# Tuning a nanobody against a DUF2249 protein

The target is a DUF2249 domain-containing protein from Oxalobacteraceae, possibly just one domain of it. The site is a mostly helical surface, with hydrophobic and charged side chains, bordered by loops.

Target sequence: MRTSTPADDPLQWPATLLDVGGLEAPEPMVRILEALDTLPERGSLRVLIDREPHPLYRVLERYEFRHRTCPTGDGRYELLIWQVPLSSAA

Starting nanobody: QVQLQESGGGLVQPGGSLRLSCAASGRLSSNSTSSWFRQAPGKEREFVAVALAPRGVTFYADSVQGRFTVSRDDAKNTVYLQMNSLKPEDTAVYYCAIRERGRGGKPSTYWGQGTQVTVSA

The predicted pose of the binder on its target:
């Protein structure tokens, strides 16, 4: 069975919003990492950022975070970040 | 209000090591985040490493993972970057940044003036 409840779907978890638009690179990265360190259990981080943060992605992967990046239509990006729950790991 | 002074840069051969220091003029809060950035000639400033507060969790840029270690000595009000297995591409001016989160949630970021690291054969 592959059905999950809203509480078990990371895309449905409450999101903390972080707007790092207008910040000079590379400060957005530190702000994002700070927010991830305080992310609550079953919470996610939604980031508004001026450029797609390619250097961040490999750091996220190394530290077992998942992400989804979407353009916002005005030349910026929206990034959703979450961590895989321990109960789902093998 | 807090002044940061980096030191420990210099010229080193590939494979060598350096330890950068960032001395703060005032007491560093246990809730402050300590970061290192670098800027190579002709490139944008990039993230190197961060020690997050209060847990002390560290994150590193992919290009330095496993070679660099950020640490902090609260008694000396000093942040360190231990750089091992240095490569020519590590050549840059290295900047220390300390970000304090106040009790009202209004953070302040302090920057150092930078120290040059040159790695050449």
């Amino acid at each position: 069975m592959r059905t999950s409840t809203p509480a078990d779907d990371p895309l449905q978890w409450p999101a903390t919003l972080l707007d790092v638009g207008g910040l000079e690179a590379p400060e957005p990265m530190v702000r994002i990492l700070e927010a991830l360190d305080t992310l609550p259990e079953r919470g996610s981080l939604r980031v508004l950022i001026d450029r797609e943060p390619h250097p961040l992605y490999r750091v996220l992967e190394r530290y077992e975070f998942r992400h989804r990046t979407c353009p916002t239509g005005d030349g910026r990006y929206e990034l959703l970040i979450w961590q895989v729950p321990l109960s789902s790991a093998a | 209000q807090v002044q940061l002074q980096e030191s420990g840069g210099g010229l080193v051969q590939p494979g060598g090591s350096l330890r950068l220091s960032c001395a703060a003029s005032g007491r560093l809060s246990s809730n402050s985040t300590s970061s290192w950035f670098r800027q190579a000639p002709g490139k944008e400033r990039e993230f190197v490493a961060v020690a997050l507060a209060p847990r002390g969790v560290t994150f590193y840029a992919d290009s330095v993972q496993g070679r660099f270690t950020v640490s902090r000595d609260d008694a000396k009000n000093t942040v360190y970057l231990q750089m091992n297995s240095l490569k020519p591409e590590d050549t840059a001016v290295y900047y220390c940044a300390i970000r304090e989160r106040g009790r009202g949630g209004k953070p302040s970021t302090y920057w150092g003036q930078g120290t040059q690291v040159t790695v050449s054969a």

Residues are numbered sequentially along each chain, without an antibody numbering scheme. Every structure and effect here is a model's prediction, untested by experiment. Each mutant is built on and compared with the current lead, initially the starting nanobody. Mutations are always in the binder, and target residues are marked as such.

## Thr33Val/Val57Ile

Thr33 in CDR1 hydrogen-bonds to target Glu34, and Val57 in CDR2 rests against target Asp37. What does Thr33Val/Val57Ile do?

It is predicted to weaken binding. Val33 touches target Glu34 without the hydrogen bond, while Ile57 also reaches target Leu36 and Tyr63. The binder shifts and sheds framework contacts, but neither mutation can be singled out as the cause.

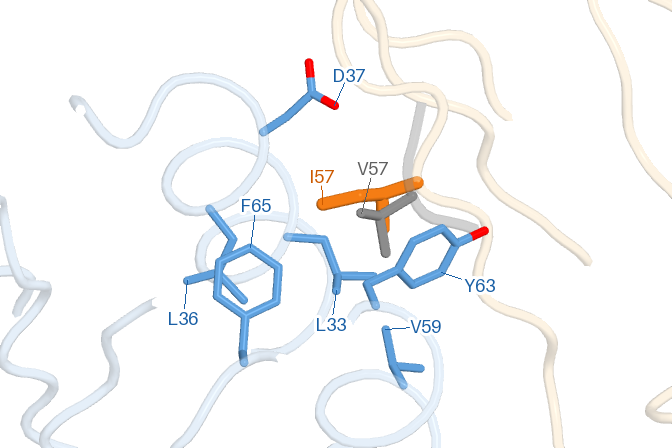
Val57Ile near target Leu36, Asp37 and Tyr63, with the old binder overlaid on the new pose (old side chain gray, new orange, target blue). In every panel, a dashed line is a polar contact in that particular model; some don't hold up in repeat predictions, and the text doesn't count them.

## Thr33Trp/Arg55Val

Thr33 bonds to target Glu34, and Arg55 in CDR2 to the backbone of target Asp37. How does Thr33Trp/Arg55Val fare?

The pair is computed to be strongly unfavorable. No reliable pose emerges, so crowding by tryptophan and loss of the arginine's bond are only possible explanations.

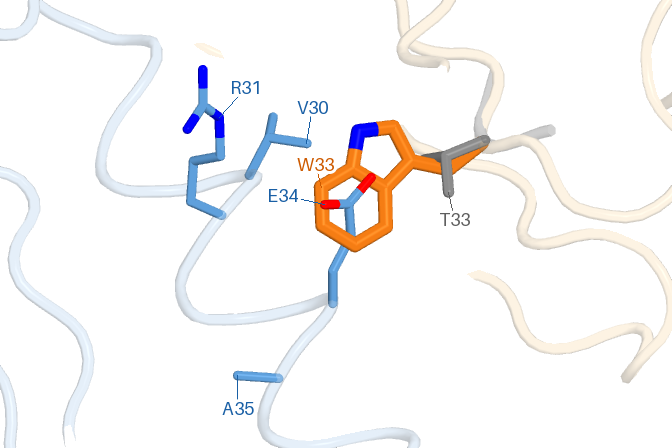
Thr33Trp, overlaid on the earlier pose, near target Val30, Arg31 and Glu34.

## Leu52Lys/Arg55His/Phe59Ile

In CDR2, Leu52 lies against target Glu34 and Asp37, Arg55 bonds to that aspartate's backbone, and Phe59 contacts target Leu33, Tyr63 and Phe65. What follows from Leu52Lys/Arg55His/Phe59Ile?

Predicted binding weakens sharply. The model cannot place this mutant with confidence, leaving the individual effects unresolved.

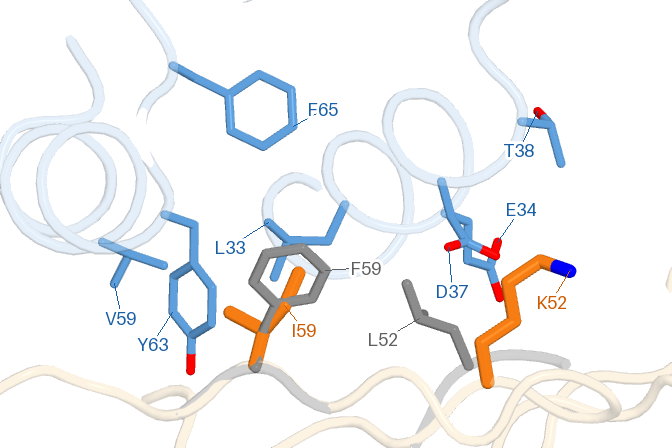
Phe59Ile and Leu52Lys, overlaid on the earlier pose, near target Leu33, Glu34, Asp37 and Tyr63.

## Val50Phe/Ala53Lys

Val50 only grazes target Val30 and Leu33, and Ala53 has no consistent partner. What does Val50Phe/Ala53Lys make of these CDR2 positions?

The mutant is computed to be unfavorable, and its pose is uncertain. Sparse contact may not mean there is room for larger side chains.

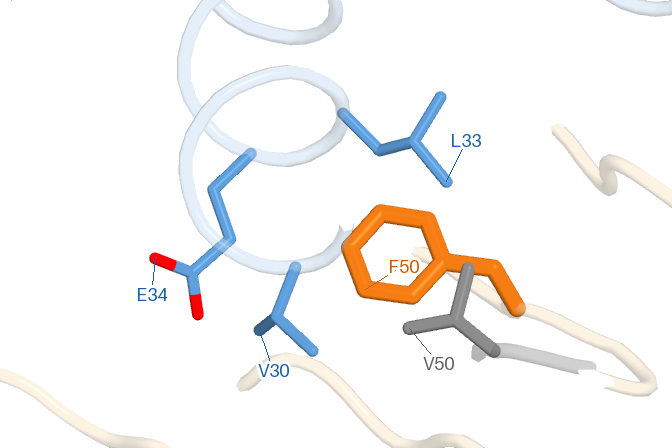
Val50Phe near target Val30, Leu33 and Glu34.

## Arg55His/Phe59Trp

Arg55 bonds to the backbone of target Asp37, and Phe59 meets target Leu33, Tyr63 and Phe65. What is the effect of Arg55His/Phe59Trp?

Together they are predicted to weaken binding. His55 hydrogen-bonds to target Asp37, and Trp59 covers target Met29, Leu33, Pro55 and Val59. Framework Gln65 loses target Arg62 and Tyr63, a cost the new packing may not repay.

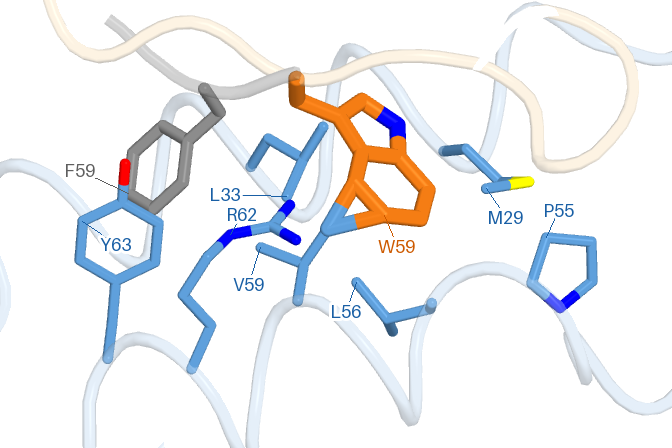
Phe59Trp among target Met29, Leu33, Pro55 and Val59.

## Ser34Ala/Val57Ile

Ser34 in CDR1 makes no lasting target contact, while Val57 touches target Asp37. Where does Ser34Ala/Val57Ile take the design?

It is predicted to strengthen binding and becomes the current lead. The binder shifts, giving up some framework contacts, and Ile57 nestles against target Leu33, Leu36, Asp37 and Tyr63. Its extra carbon plausibly suits this largely hydrophobic patch. Ala34 stays off the interface, but Ile57 also appeared in the unfavorable first mutant, so it cannot take sole credit.

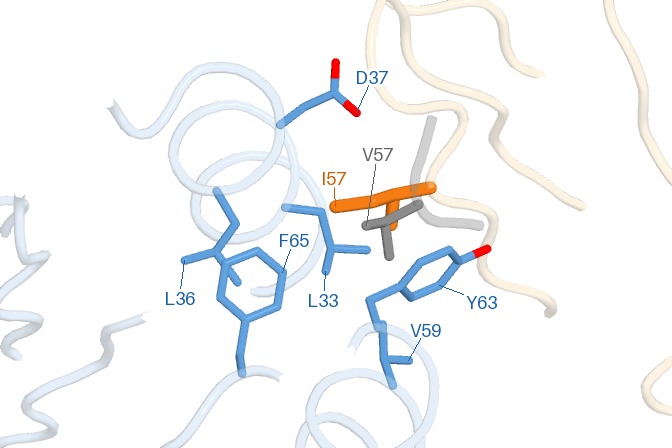
Val57Ile near target Leu33, Leu36, Asp37 and Tyr63, with the old binder overlaid on the new pose.

## Arg99Glu

Arg99 in CDR3 forms salt bridges with target Glu27 and Glu34 but also lies against the like-charged target Arg31. What happens when Arg99Glu reverses its charge?

This single mutation is computed to be highly unfavorable. Both salt bridges vanish, and Glu99 sits near target Glu34, probably repelling it. The two acids seem to matter more than the neighboring arginine.

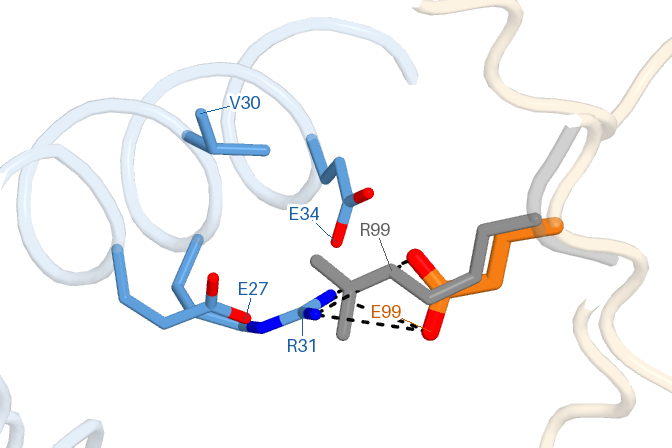
Arg99Glu near target Glu27, Arg31 and Glu34.

## Ala53His/Gly56Lys/Phe59Leu

In CDR2, Ala53 brushes target Asp37, and Gly56 bonds through its backbone to target Asp37 and Tyr63. Phe59 now covers target Met29, Leu33, Pro55 and Val59. How does Ala53His/Gly56Lys/Phe59Leu compare?

It is predicted to weaken binding greatly, and no dependable pose is found. Glycine permits backbone shapes that other residues resist, so its loss may contribute.

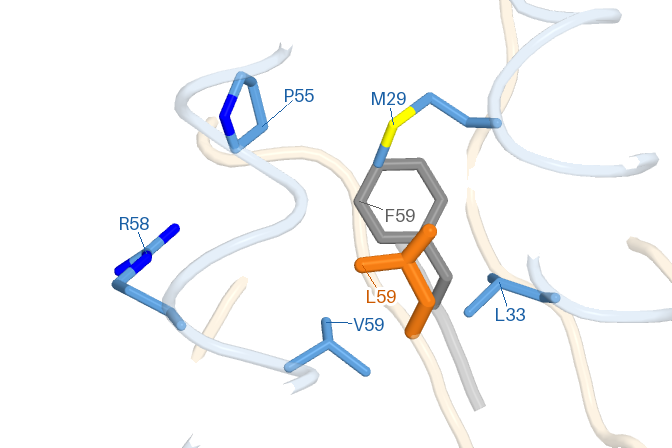
Phe59Leu near target Met29, Leu33, Pro55 and Val59.

## Ala53Tyr/Ile57Trp/Thr58Asp

Ala53 skims target Asp37, Ile57 occupies the patch around target Leu36, and Thr58 hydrogen-bonds to target Tyr63. What comes of Ala53Tyr/Ile57Trp/Thr58Asp?

The combination is computed to be unfavorable. Tyr53 adds little, Trp57 trades target Leu33 for Phe65, and Asp58 exchanges the tyrosine bonds for a salt bridge and backbone bond to target Arg62. Arg55 gains a salt bridge to target Asp37 but loses target Phe65 and Gln83. New charge pairs apparently do not offset the losses.

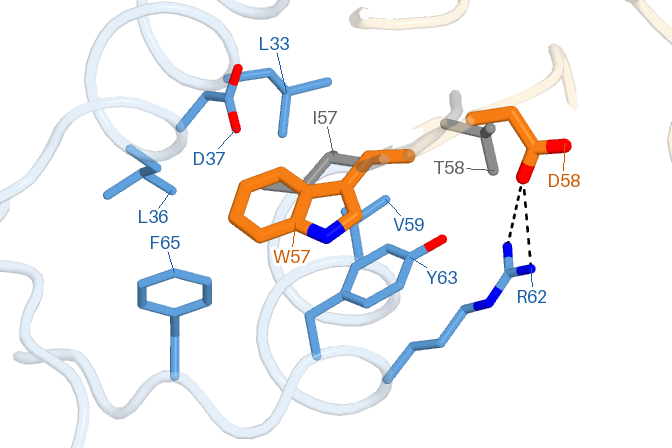
Ile57Trp and Thr58Asp near target Leu36, Arg62, Tyr63 and Phe65.

## Gly56Tyr/Ile57Leu/Arg99Asn

Gly56 bonds to target Asp37 and Tyr63, Ile57 packs beside it, and Arg99 pairs with target Glu27 and Glu34. What does Gly56Tyr/Ile57Leu/Arg99Asn bring?

Weaker binding is predicted. In a shifted pose, all three new residues make only faint contact or none. Framework contacts return, but seemingly cannot replace those of the loops.

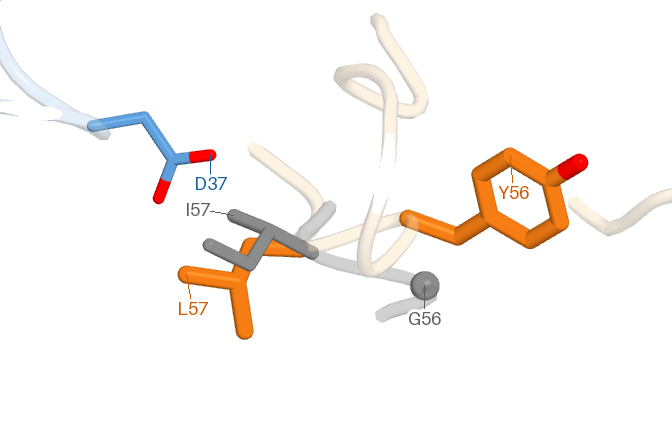
Ile57Leu and Gly56Tyr near target Asp37, with the old binder overlaid on the new pose.

## Pro54Thr/Gly56Val/Arg99Tyr

Pro54 in CDR2 lightly touches target Asp37 and Thr38, Gly56 supplies its backbone bonds, and Arg99 its salt bridges. How does Pro54Thr/Gly56Val/Arg99Tyr turn out?

The computed effect is unfavorable. The binder shifts, with Thr54 hydrogen-bonding to target Asp37 and Tyr99 to target Arg31. Val56 loses contact and the salt bridges at 99 are gone, which probably outweighs those gains.

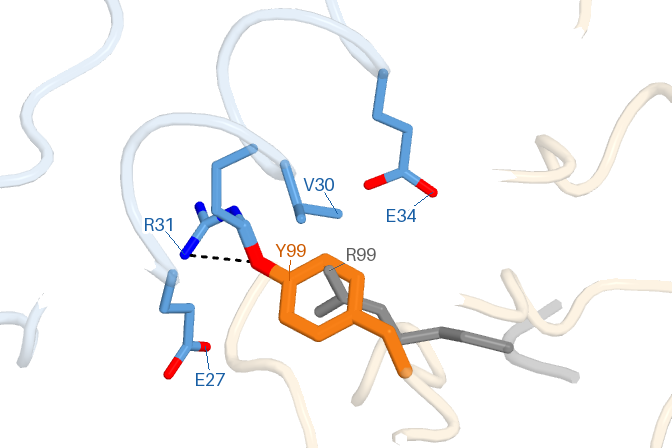
Arg99Tyr near target Glu27, Arg31 and Glu34.

## Arg55Asn/Gly56Ser

Arg55 contacts target Asp37, Phe65 and Gln83, and Gly56 bonds to target Asp37 and Tyr63. What happens with two small polar residues, Arg55Asn/Gly56Ser?

They are predicted to weaken binding substantially. Asn55 has no stable partner, and Ser56 hardly reaches the target. This stretch likely relies on arginine's reach, glycine's flexibility, or both.

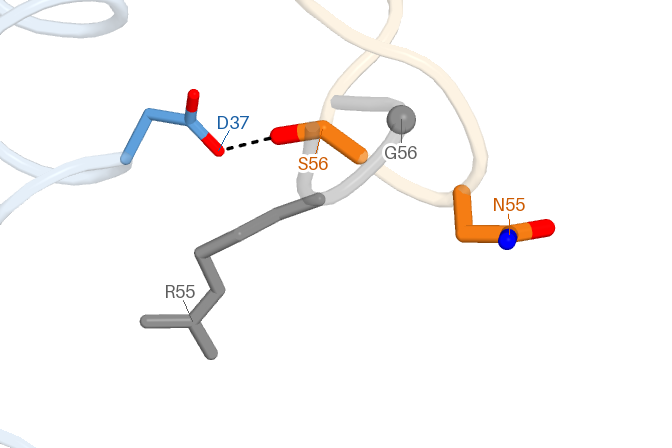
Arg55Asn and Gly56Ser near target Asp37, with the old binder overlaid on the new pose.

## Gly56Asp/Phe59Pro/Arg101Tyr

Gly56 bonds to target Asp37 and Tyr63, Phe59 covers the patch around target Met29, and Arg101 in CDR3 leans on target Glu34. What does Gly56Asp/Phe59Pro/Arg101Tyr change?

This mutant is computed to be unfavorable. The pose moves, Asp56 disengages, and Tyr101 scarcely meets target Glu34. Pro59 touches target Leu33, Val59 and Tyr63 but misses target Met29 and Pro55. Any of these losses could contribute.

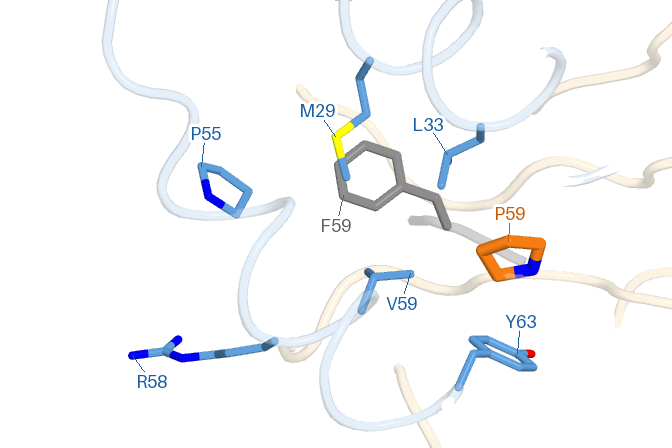
Phe59Pro near target Met29, Leu33, Pro55, Val59 and Tyr63.

## Asn31Thr/Thr33Val/Leu52Thr

Asn31 in CDR1 grazes target Thr38, Thr33 hydrogen-bonds to target Glu34, and Leu52 contacts target Leu33, Glu34 and Asp37. What is the result of Asn31Thr/Thr33Val/Leu52Thr?

Binding is predicted to strengthen, and all three mutations enter the current lead. Thr31 settles against target Thr38, and Val33 still touches target Glu34. Thr52 keeps target Leu33 while hydrogen-bonding to target Asp37, so its methyl and hydroxyl may suit this boundary between nonpolar and charged surface. Arg55 also gains bonds to the target backbone. The credit cannot be divided among the mutations.

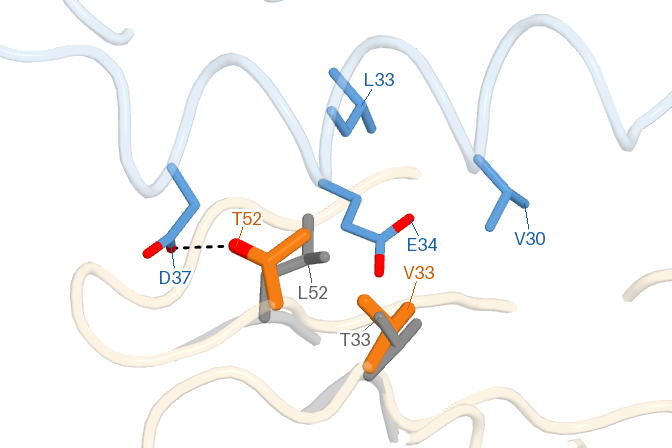
Leu52Thr and Thr33Val near target Leu33, Glu34 and Asp37.

## Val33Asn/Thr52Arg/Gly56Arg

Val33 touches target Glu34, while Thr52 and Gly56 both bond to target Asp37. How does Val33Asn/Thr52Arg/Gly56Arg sit with these acids?

The set is computed to be very unfavorable, with no trustworthy pose. The charges look complementary, but two long arginines may not fit where small residues sat.

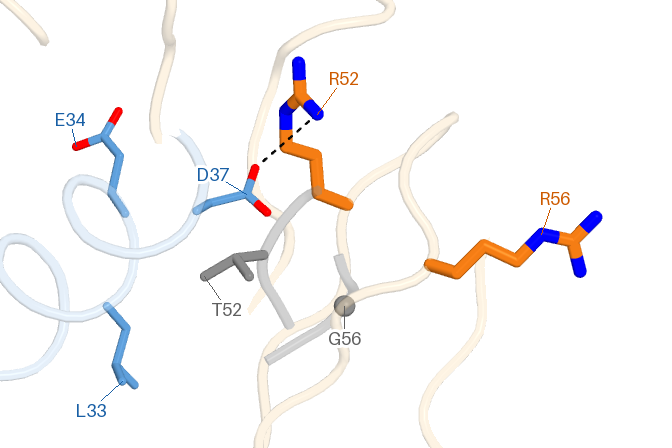
Thr52Arg and Gly56Arg near target Leu33, Glu34 and Asp37.

## Ile57Val/Thr58Arg

Ile57 contacts target Leu33, Leu36, Asp37, Tyr63 and Phe65, and Thr58 bonds to target Tyr63. What does Ile57Val/Thr58Arg do here?

It is predicted to weaken binding markedly, and the pose becomes unclear. Valine offers less packing surface, and Arg58 could be repelled by target Arg62, though both explanations are conjecture.

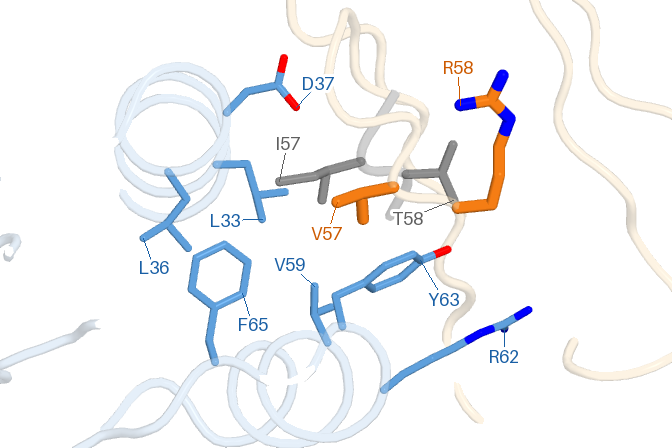
Ile57Val and Thr58Arg near target Leu33, Leu36, Arg62 and Tyr63.

## Pro54Arg

Pro54 makes only glancing contact with target Asp37 and Thr38. What does Pro54Arg do on its own?

It is computed to be favorable and joins the current lead. Arg54 packs against both residues and hydrogen-bonds through its backbone to target Asp37. Unlike proline, it has a backbone NH to donate, which may explain the gain; no salt bridge appears. Arg55 picks up target Phe65 and the backbone of target Leu36, while Gly56, Ile57 and Phe59 give up some contact.

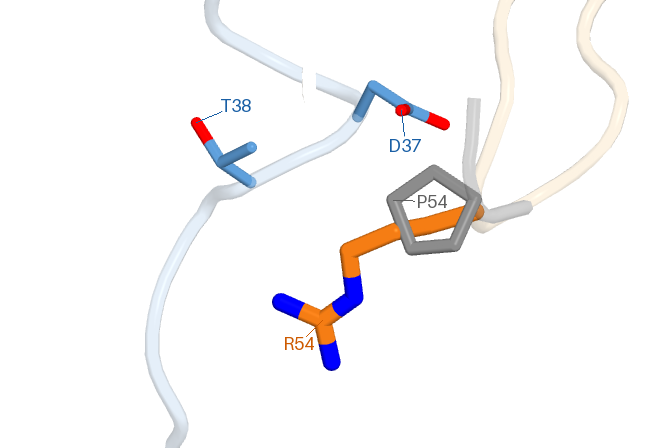
Pro54Arg beside target Asp37 and Thr38.

## Ser108Lys/Thr109Tyr

Neither Ser108 nor Thr109 in CDR3 touches the target consistently. What does Ser108Lys/Thr109Tyr offer?

Predicted binding is essentially unchanged, so the current lead stays. Lys108 finds no partner, and Tyr109 hydrogen-bonds to target Glu27. That bond may be too exposed to water to count for much.

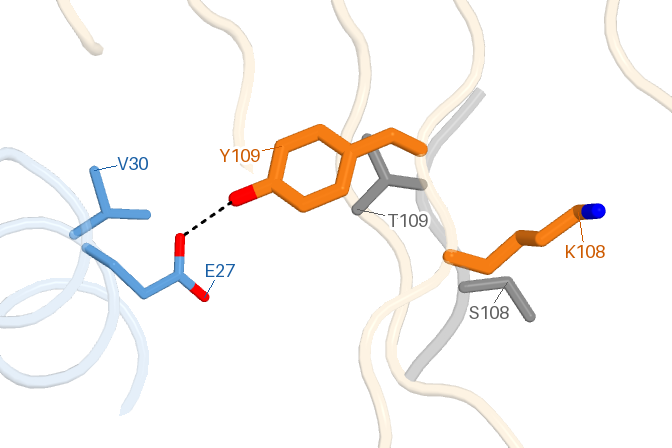
Thr109Tyr and Ser108Lys near target Glu27 and Val30.

## What this target wants from a binder

The best design carries Asn31Thr/Thr33Val/Ser34Ala/Leu52Thr/Pro54Arg/Val57Ile. It is predicted to bind far more strongly than the starting nanobody, with a confidently modelled interface.

Final sequence: QVQLQESGGGLVQPGGSLRLSCAASGRLSSTSVASWFRQAPGKEREFVAVATARRGITFYADSVQGRFTVSRDDAKNTVYLQMNSLKPEDTAVYYCAIRERGRGGKPSTYWGQGTQVTVSA

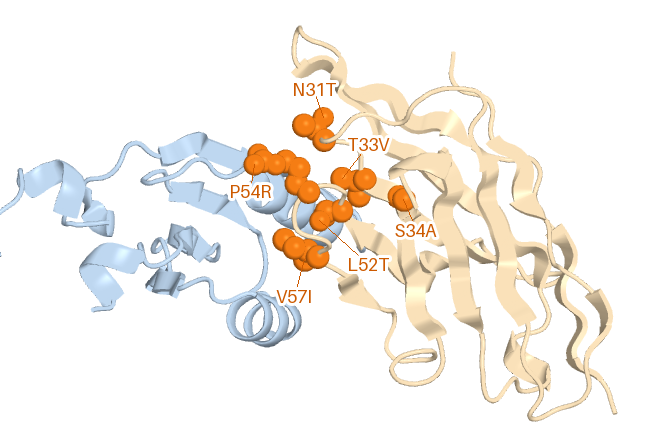
The final complex, target pale blue and binder pale orange, with side chains that differ from the start as orange spheres.

The predictions favor a CDR2 that surrounds target Asp37 with hydrogen bonds, from a small polar Thr52 and the backbone of binder residues 53 to 55. Arginine suits position 54, and Arg55 reaches the target backbone and target Gln83. Gly56 and Thr58 hold target Tyr63.

Next to this network, the predictions favor hydrophobic packing: Ile57 against target Leu33, Leu36 and Tyr63, and Phe59 against target Met29, Pro55 and Val59. Compact Thr31 and Val33 meet target Thr38 and Glu34, while framework Phe37 and Phe47 touch target Pro26. In CDR3, positive charge suits the acids, with Arg99 bridging target Glu27 and Glu34, and Arg101 also pairing with that Glu34.

The clearest thing to avoid is an acid at binder position 99. The predictions also disfavor every mutant that replaces Arg55, Gly56, Thr58 or Phe59, or puts a long or bulky side chain at 33, 50, 52 or 53, although those mutations were only tried in combination.